Side-chain substitutions in a nanobody designed against a VapC45 PIN-like protein

The starting design was a 116-residue nanobody, modelled against a VapC45 PIN-like domain-containing protein from Acetobacteraceae and numbered here sequentially along its chain. All structures and effects on binding were computational judgments from a predicted interface, and none was measured.

Target sequence: MKFILDENHPPVLARVLEPLAAINDHEAVSVRHLGLEGTKDVDLLHILANPVSKVVLITADKAMSRRRHEVAAIRDTGAVVVIGMKAWNQQPDILERARMLVWWWPTIVRCAENADRGSFLELPWSSSVGALKRWRA

Starting nanobody: EVQLVESGGGQVETGGSLRLSCQASGSTSSISLEAWFRQRPGKEREFVATIDVAVGYATYGSSVKGRFTISRDNAKSTVYLQMNSLKPEDTAVYYCYADVKGLGSWGQGTQVTVSS

Backbone model:
């Protein structure tokens, strides 16, 4: 799988996750490292679409699940979207974000592997690791 | 470590055609995806077309779908953009892009001007 951190995440977070992803032959990349800042989410999904390897978008944009054209693009491209709940977007401390991403990482990978293409998953901000809740898109 | 050089830009009348080329050099075996972007006057850079290197899967921006075609010659590490039915709103600087193991590489751009 290819995990894409959206531009609202500092690029260092993708660098933290990259070696962890590589253990199981996954990739973790930042939209900023790709040089794709300012690219609309719909276009990112089409750029990164791959019928062979599932794309997983890690974002804090909860409104994405409600916008009709973005939901359609997620379905059409077969991406999985992991939506950080609003606390993720409100956490200014990079170290706290990195700690929480690493803490949740095995669960993120497992849930994304098992998710149907075109699914939305909720990522809570919690020190108690549980399952990612599934949204219908 | 990857260099991208665009060519084939120029002036053309409305309804005309152009073919852009992008030659990749350096660590070209590390390229997983190539794309074309454009920047129209006074606008932000926008996605035009992409091609996956391994499978040849192509996608297009909504404004160019049906008129533009991306293709790749893997042996030459060269990506092409065939632009047909050109319109004045296609006037832009066109940029070649490559994903090199999660790092984006950009060409210098080539100007396309479509006259009315």

The binder gathered L33 (CDR1), T50 (CDR2) and the framework residues F37 and F47 around target I47, a hydrophobic residue on a helix. Its CDR2 reached along that helix into the following loop, while CDR3 lay against target H33, L34 and L36 and formed a salt bridge with target K2. Each mutant was made from, and compared with, the best design up to that point, called the parent.

The first mutant changed L to Y at binder position 33, where leucine packed against target I47. The substitution brought a decline in predicted binding. No reliable pose emerged, so the new contacts were unknown, but a rigid ring with a polar tip may have fitted poorly in this aliphatic patch.

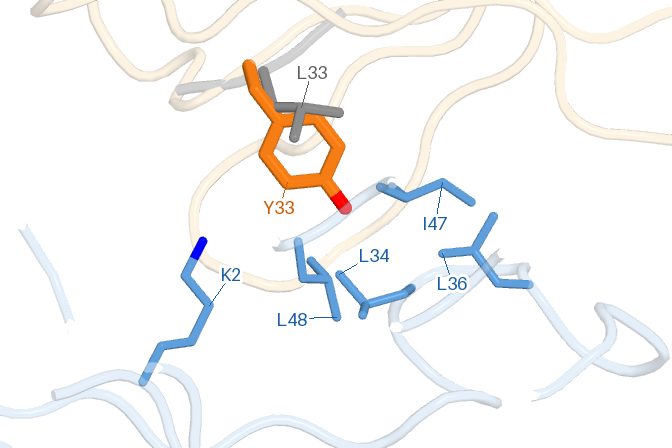
L to Y at position 33 near target L36, I47 and L48, with the old side chain gray, the new one orange and target residues blue. Each close-up shows one of several predicted models, with close polar atoms joined by dashes; some don't hold up in repeat predictions, and the text doesn't count them.

T to F at position 50 replaced another binder side chain resting on target I47. The modelled interaction suffered greatly. The mutant could not be placed with confidence, plausibly because a phenyl ring needed more room than there was beside the helix.

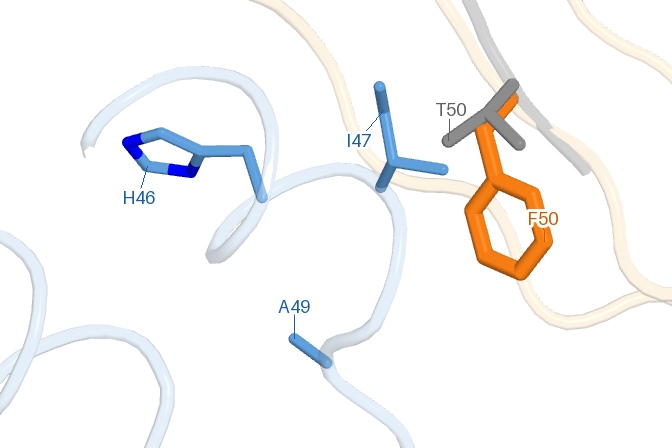
T to F at position 50, with target H46, I47 and A49.

In CDR3, binder G104 made a backbone-to-backbone hydrogen bond with target H33. G to L at position 104 yielded a binder expected to grip the target far less firmly than the parent. No dependable pose was found. Glycine tolerates backbone shapes that other residues resist, but the contacts did not establish the cause.

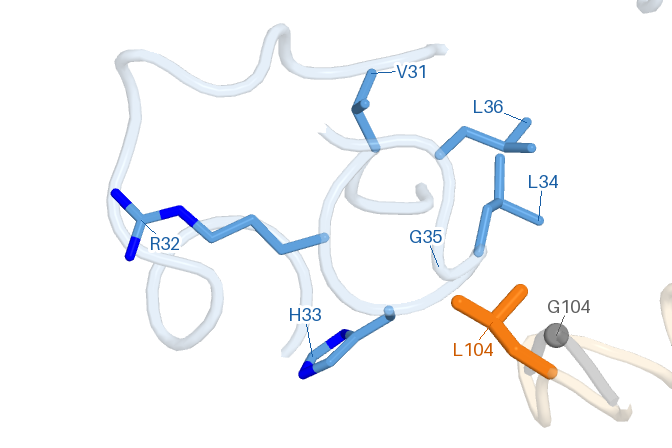
G to L at position 104, overlaid on the parent's pose, with target H33, L34 and G35.

The next mutant combined T to S at position 50, Y to R at position 97 and G to N at position 102. Binder T50 had packed on target I47, and binder G102 had grazed target V29, H33 and L34. Binder Y97 had hydrogen-bonded to the backbone of target L34 and packed on L34 and L36. Together, the substitutions sharply weakened predicted binding and left the pose uncertain. A charged arginine between leucines was a possible liability, although no single change could be blamed.

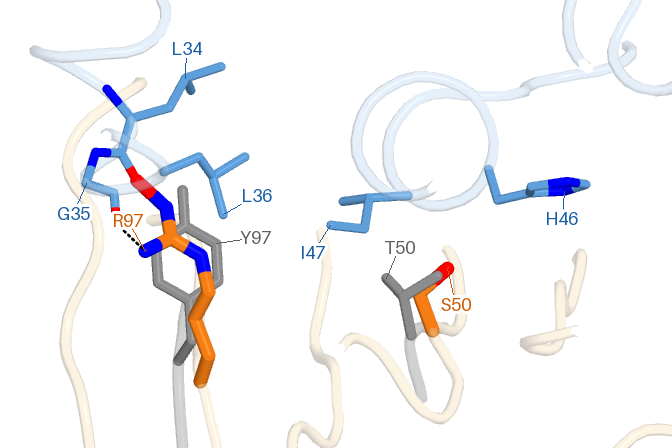
Y to R at position 97 and T to S at position 50, with target L34, L36, H46 and I47.

Binder D99 formed the salt bridge with target K2 and packed on target L34. Applied to the parent, D to Q at position 99 was roughly neutral for computed binding. The uncharged glutamine kept the packing and gave up the salt bridge. The ion pair may have been worth little, as often happens when water competes for both charges.

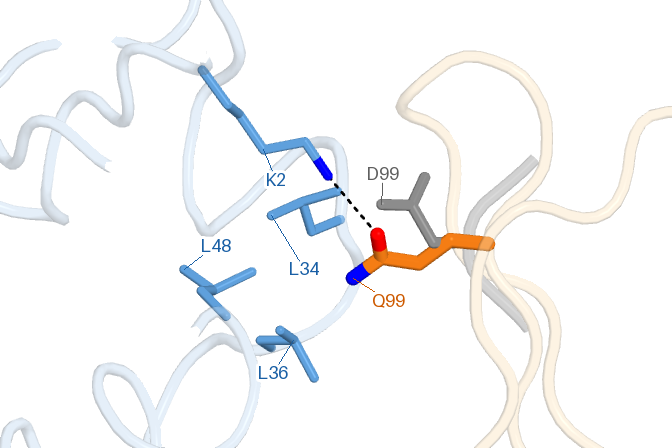
D to Q at position 99, with target K2 and L34.

G to Y at position 104 returned to the binder glycine whose backbone bonded to target H33. It appeared to have little effect on predicted binding. Tyrosine packed on target H33, L34 and G35, while the backbone bond and the packing of binder D99 on target L34 disappeared. Gains and losses may have cancelled. Since this larger residue was tolerated, bulk alone could not explain the leucine result.

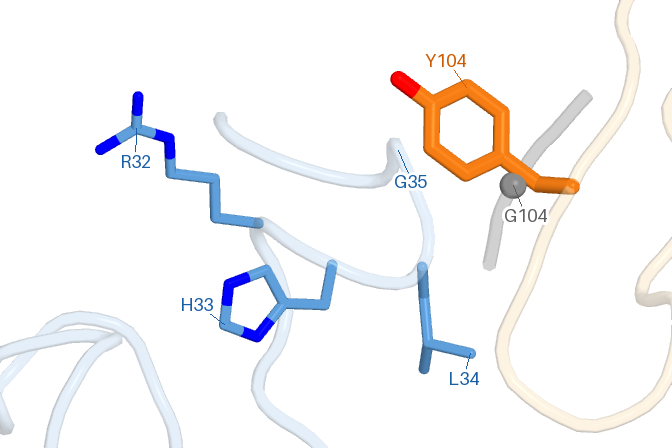
G to Y at position 104, with target H33, L34 and G35.

In CDR2, binder D52 hydrogen-bonded to target N50. Introducing D to L at position 52 improved predicted binding, and this mutant became the parent. Leucine packed against the same asparagine. Near the nonpolar target residues A49 and P51, shedding a charge that is costly to strip of water may have outweighed the lost hydrogen bond.

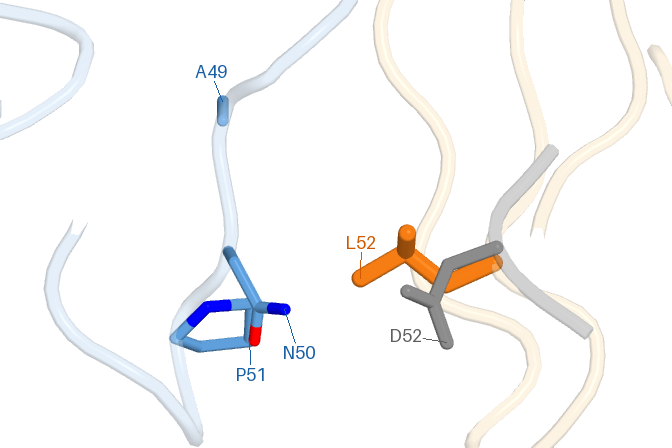
D to L at position 52, with target A49, N50 and P51.

T to S at position 50 was then made alone, removing a methyl group from a binder residue that packed on target I47. The modelled interaction benefited, and the serine was carried forward. It only brushed target H46 and I47, but binder T59 now packed on target H46, as it had in the starting design. A smaller side chain probably let CDR2 settle against the helix, consistent with the phenylalanine result.

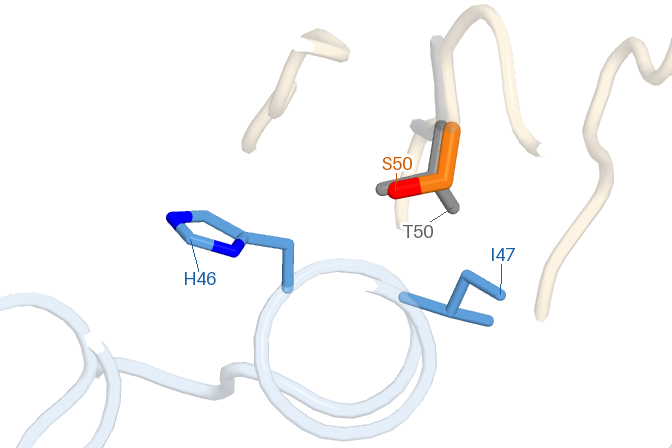
T to S at position 50, with target H46 and I47.

The following mutant carried S to G at position 50, Y to F at position 97 and D to M at position 99. These removed the binder serine lying lightly against target H46 and I47, the hydroxyl of the tyrosine bonded to the target L34 backbone, and the charge paired with target K2. The resulting binder was predicted to hold the target much less firmly, and had no trustworthy pose. Losing several polar groups at once, or loosening CDR2 with glycine, could have been responsible.

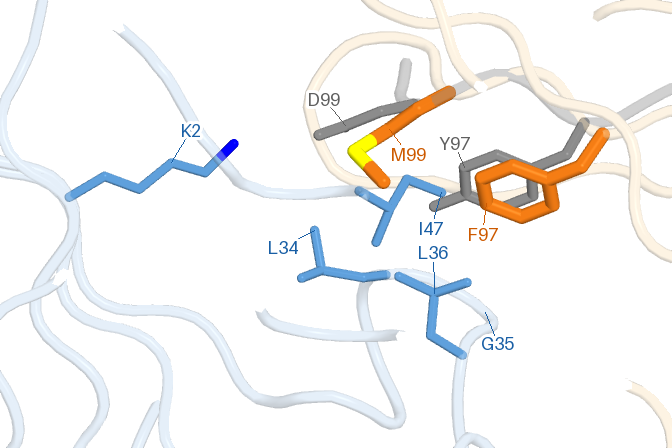
Y to F at position 97 and D to M at position 99, with target K2, L34 and L36.

L to Y at position 33 was repeated in the current parent, where the binder leucine still packed on target I47. It greatly weakened computed binding, and again no convincing pose formed. The CDR2 substitutions had apparently not made this site any more hospitable to tyrosine.

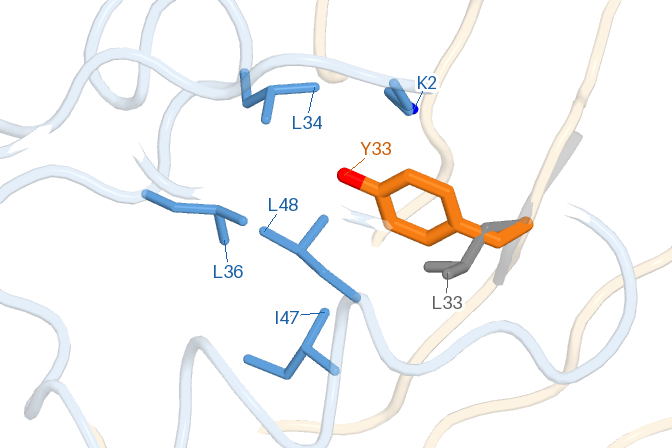
L to Y at position 33, overlaid on the parent's pose, with target L36, I47 and L48.

Another mutant joined T to Y at position 59, Y to V at position 97 and G to F at position 102. Binder T59 had packed on target H46 and bonded to its backbone, binder Y97 had held target L34 and L36, and binder G102 had skimmed target V29, H33 and L34. The combination strongly disfavored predicted binding and gave no reliable pose. Valine lacked tyrosine's reach and hydroxyl, and either new ring could have crowded the target, but these effects were not separable.

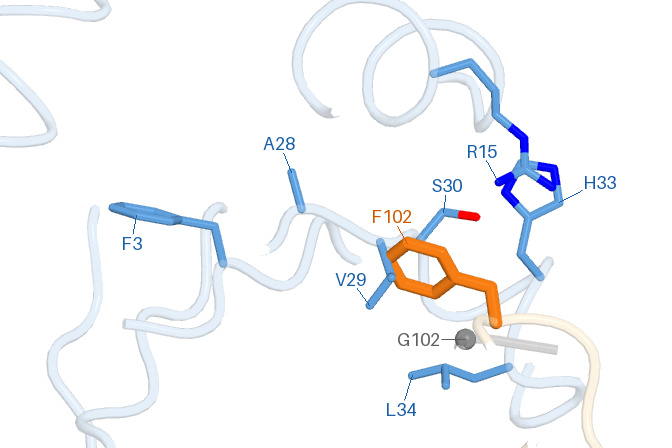
G to F at position 102, overlaid on the parent's pose, with target V29, H33 and L34.

E to M at position 34 altered a binder CDR1 residue that had no persistent contact with the target. It appeared to have no real effect on modelled binding. Methionine likewise made no lasting contact, suggesting that this side chain lay outside the interface.

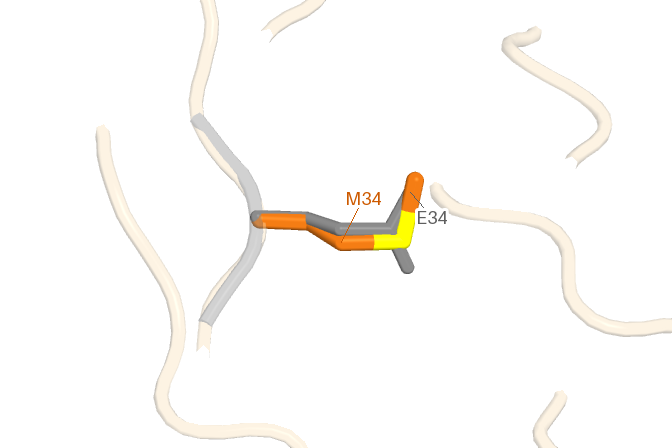
E to M at position 34, with no target residue near enough to be drawn.

In CDR3, Y to W at position 97 was combined with K to R at position 101 and L to Y at position 103. Binder Y97 had its bond to the target L34 backbone and its packing on L34 and L36, binder K101 had no steady contact, and binder L103 only grazed target R15 and H33. The result was an improvement in predicted binding, and all three were retained. Tryptophan preserved the hydrogen bond and packing and also reached target I47. Binder Y103 packed on target H33, while binder R101 stayed clear of the target. The broader ring contacts offered a likely explanation, though no substitution was tested alone.

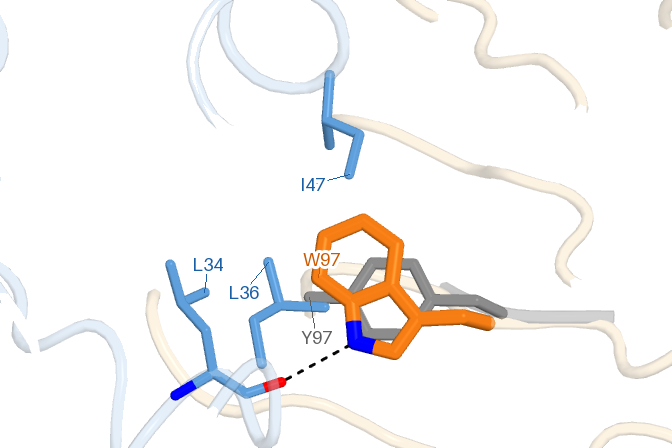
Y to W at position 97, with target L34, L36 and I47.

Y to F at position 103 removed the hydroxyl from the binder ring resting on target H33. The computed interaction was essentially unaffected, and the parent was kept. Phenylalanine packed on the same histidine, implying that the hydroxyl contributed little.

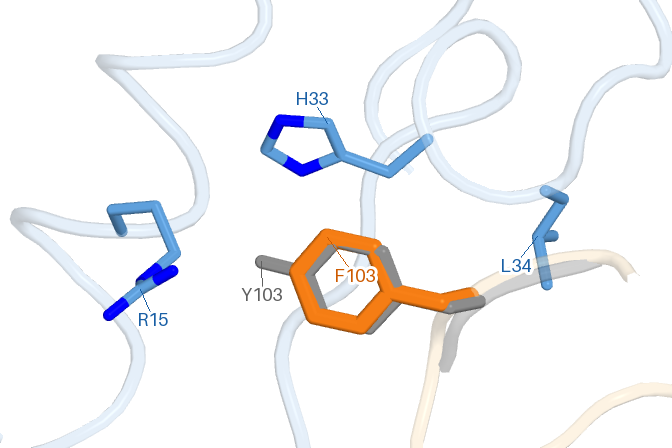
Y to F at position 103, with target R15, H33 and L34.

L to I at position 33 moved the branch point of the binder side chain packed on target I47. This yielded a binder predicted to grip about as firmly as the parent, which again stayed in place. Isoleucine packed on target L48 instead, apparently trading one hydrophobic contact for a comparable one.

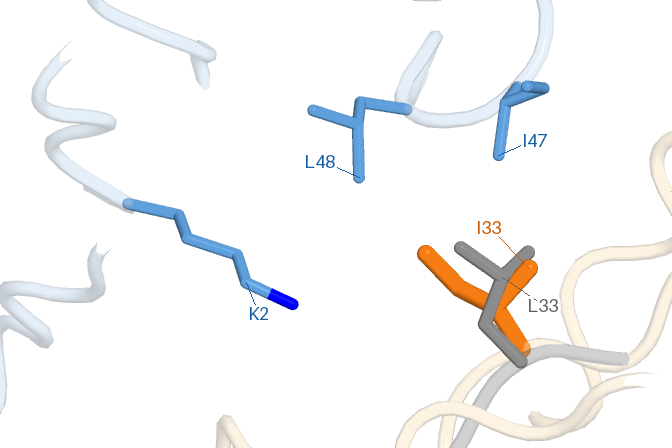
L to I at position 33, with target I47 and L48.

The best design overall carried S50, L52, W97, R101 and Y103. Its predicted binding was far better than that of the starting design, and its interface was modelled with confidence. Binder V55 now packed on target V52, and framework W106 hydrogen-bonded to the backbone of target G35.

Final nanobody: EVQLVESGGGQVETGGSLRLSCQASGSTSSISLEAWFRQRPGKEREFVASILVAVGYATYGSSVKGRFTISRDNAKSTVYLQMNSLKPEDTAVYYCWADVRGYGSWGQGTQVTVSS

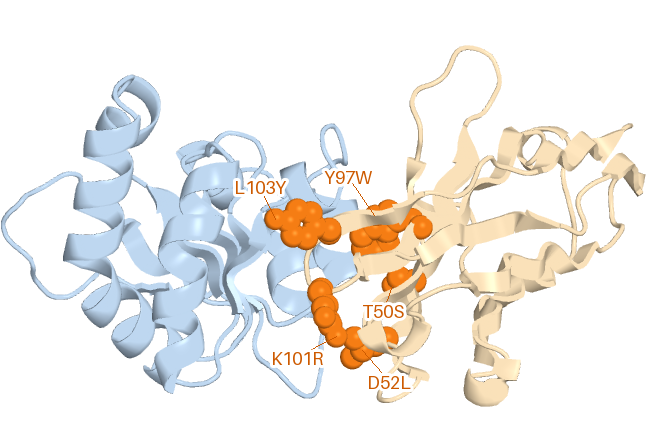
The final complex, with the target pale blue, the binder pale orange and side chains differing from the start shown as orange spheres.

Overall, the predictions favored hydrophobic cover over target L34, L36 and I47, supplied by binder F37, F47, an aliphatic residue at position 33 and a large aromatic hydrogen-bond donor at position 97. In CDR2, they preferred a small serine at position 50 and leucine over aspartate at position 52, with binder T59 bonded to the target H46 backbone and binder Y57 against target A49 and P51. Either tyrosine or phenylalanine at binder position 103 suited target H33, while the salt bridge to target K2 seemed dispensable. They disfavored tyrosine at binder position 33, phenylalanine at 50 and leucine at 104. Combinations that put R, F or V at position 97 also fared badly, although the accompanying substitutions may have been responsible.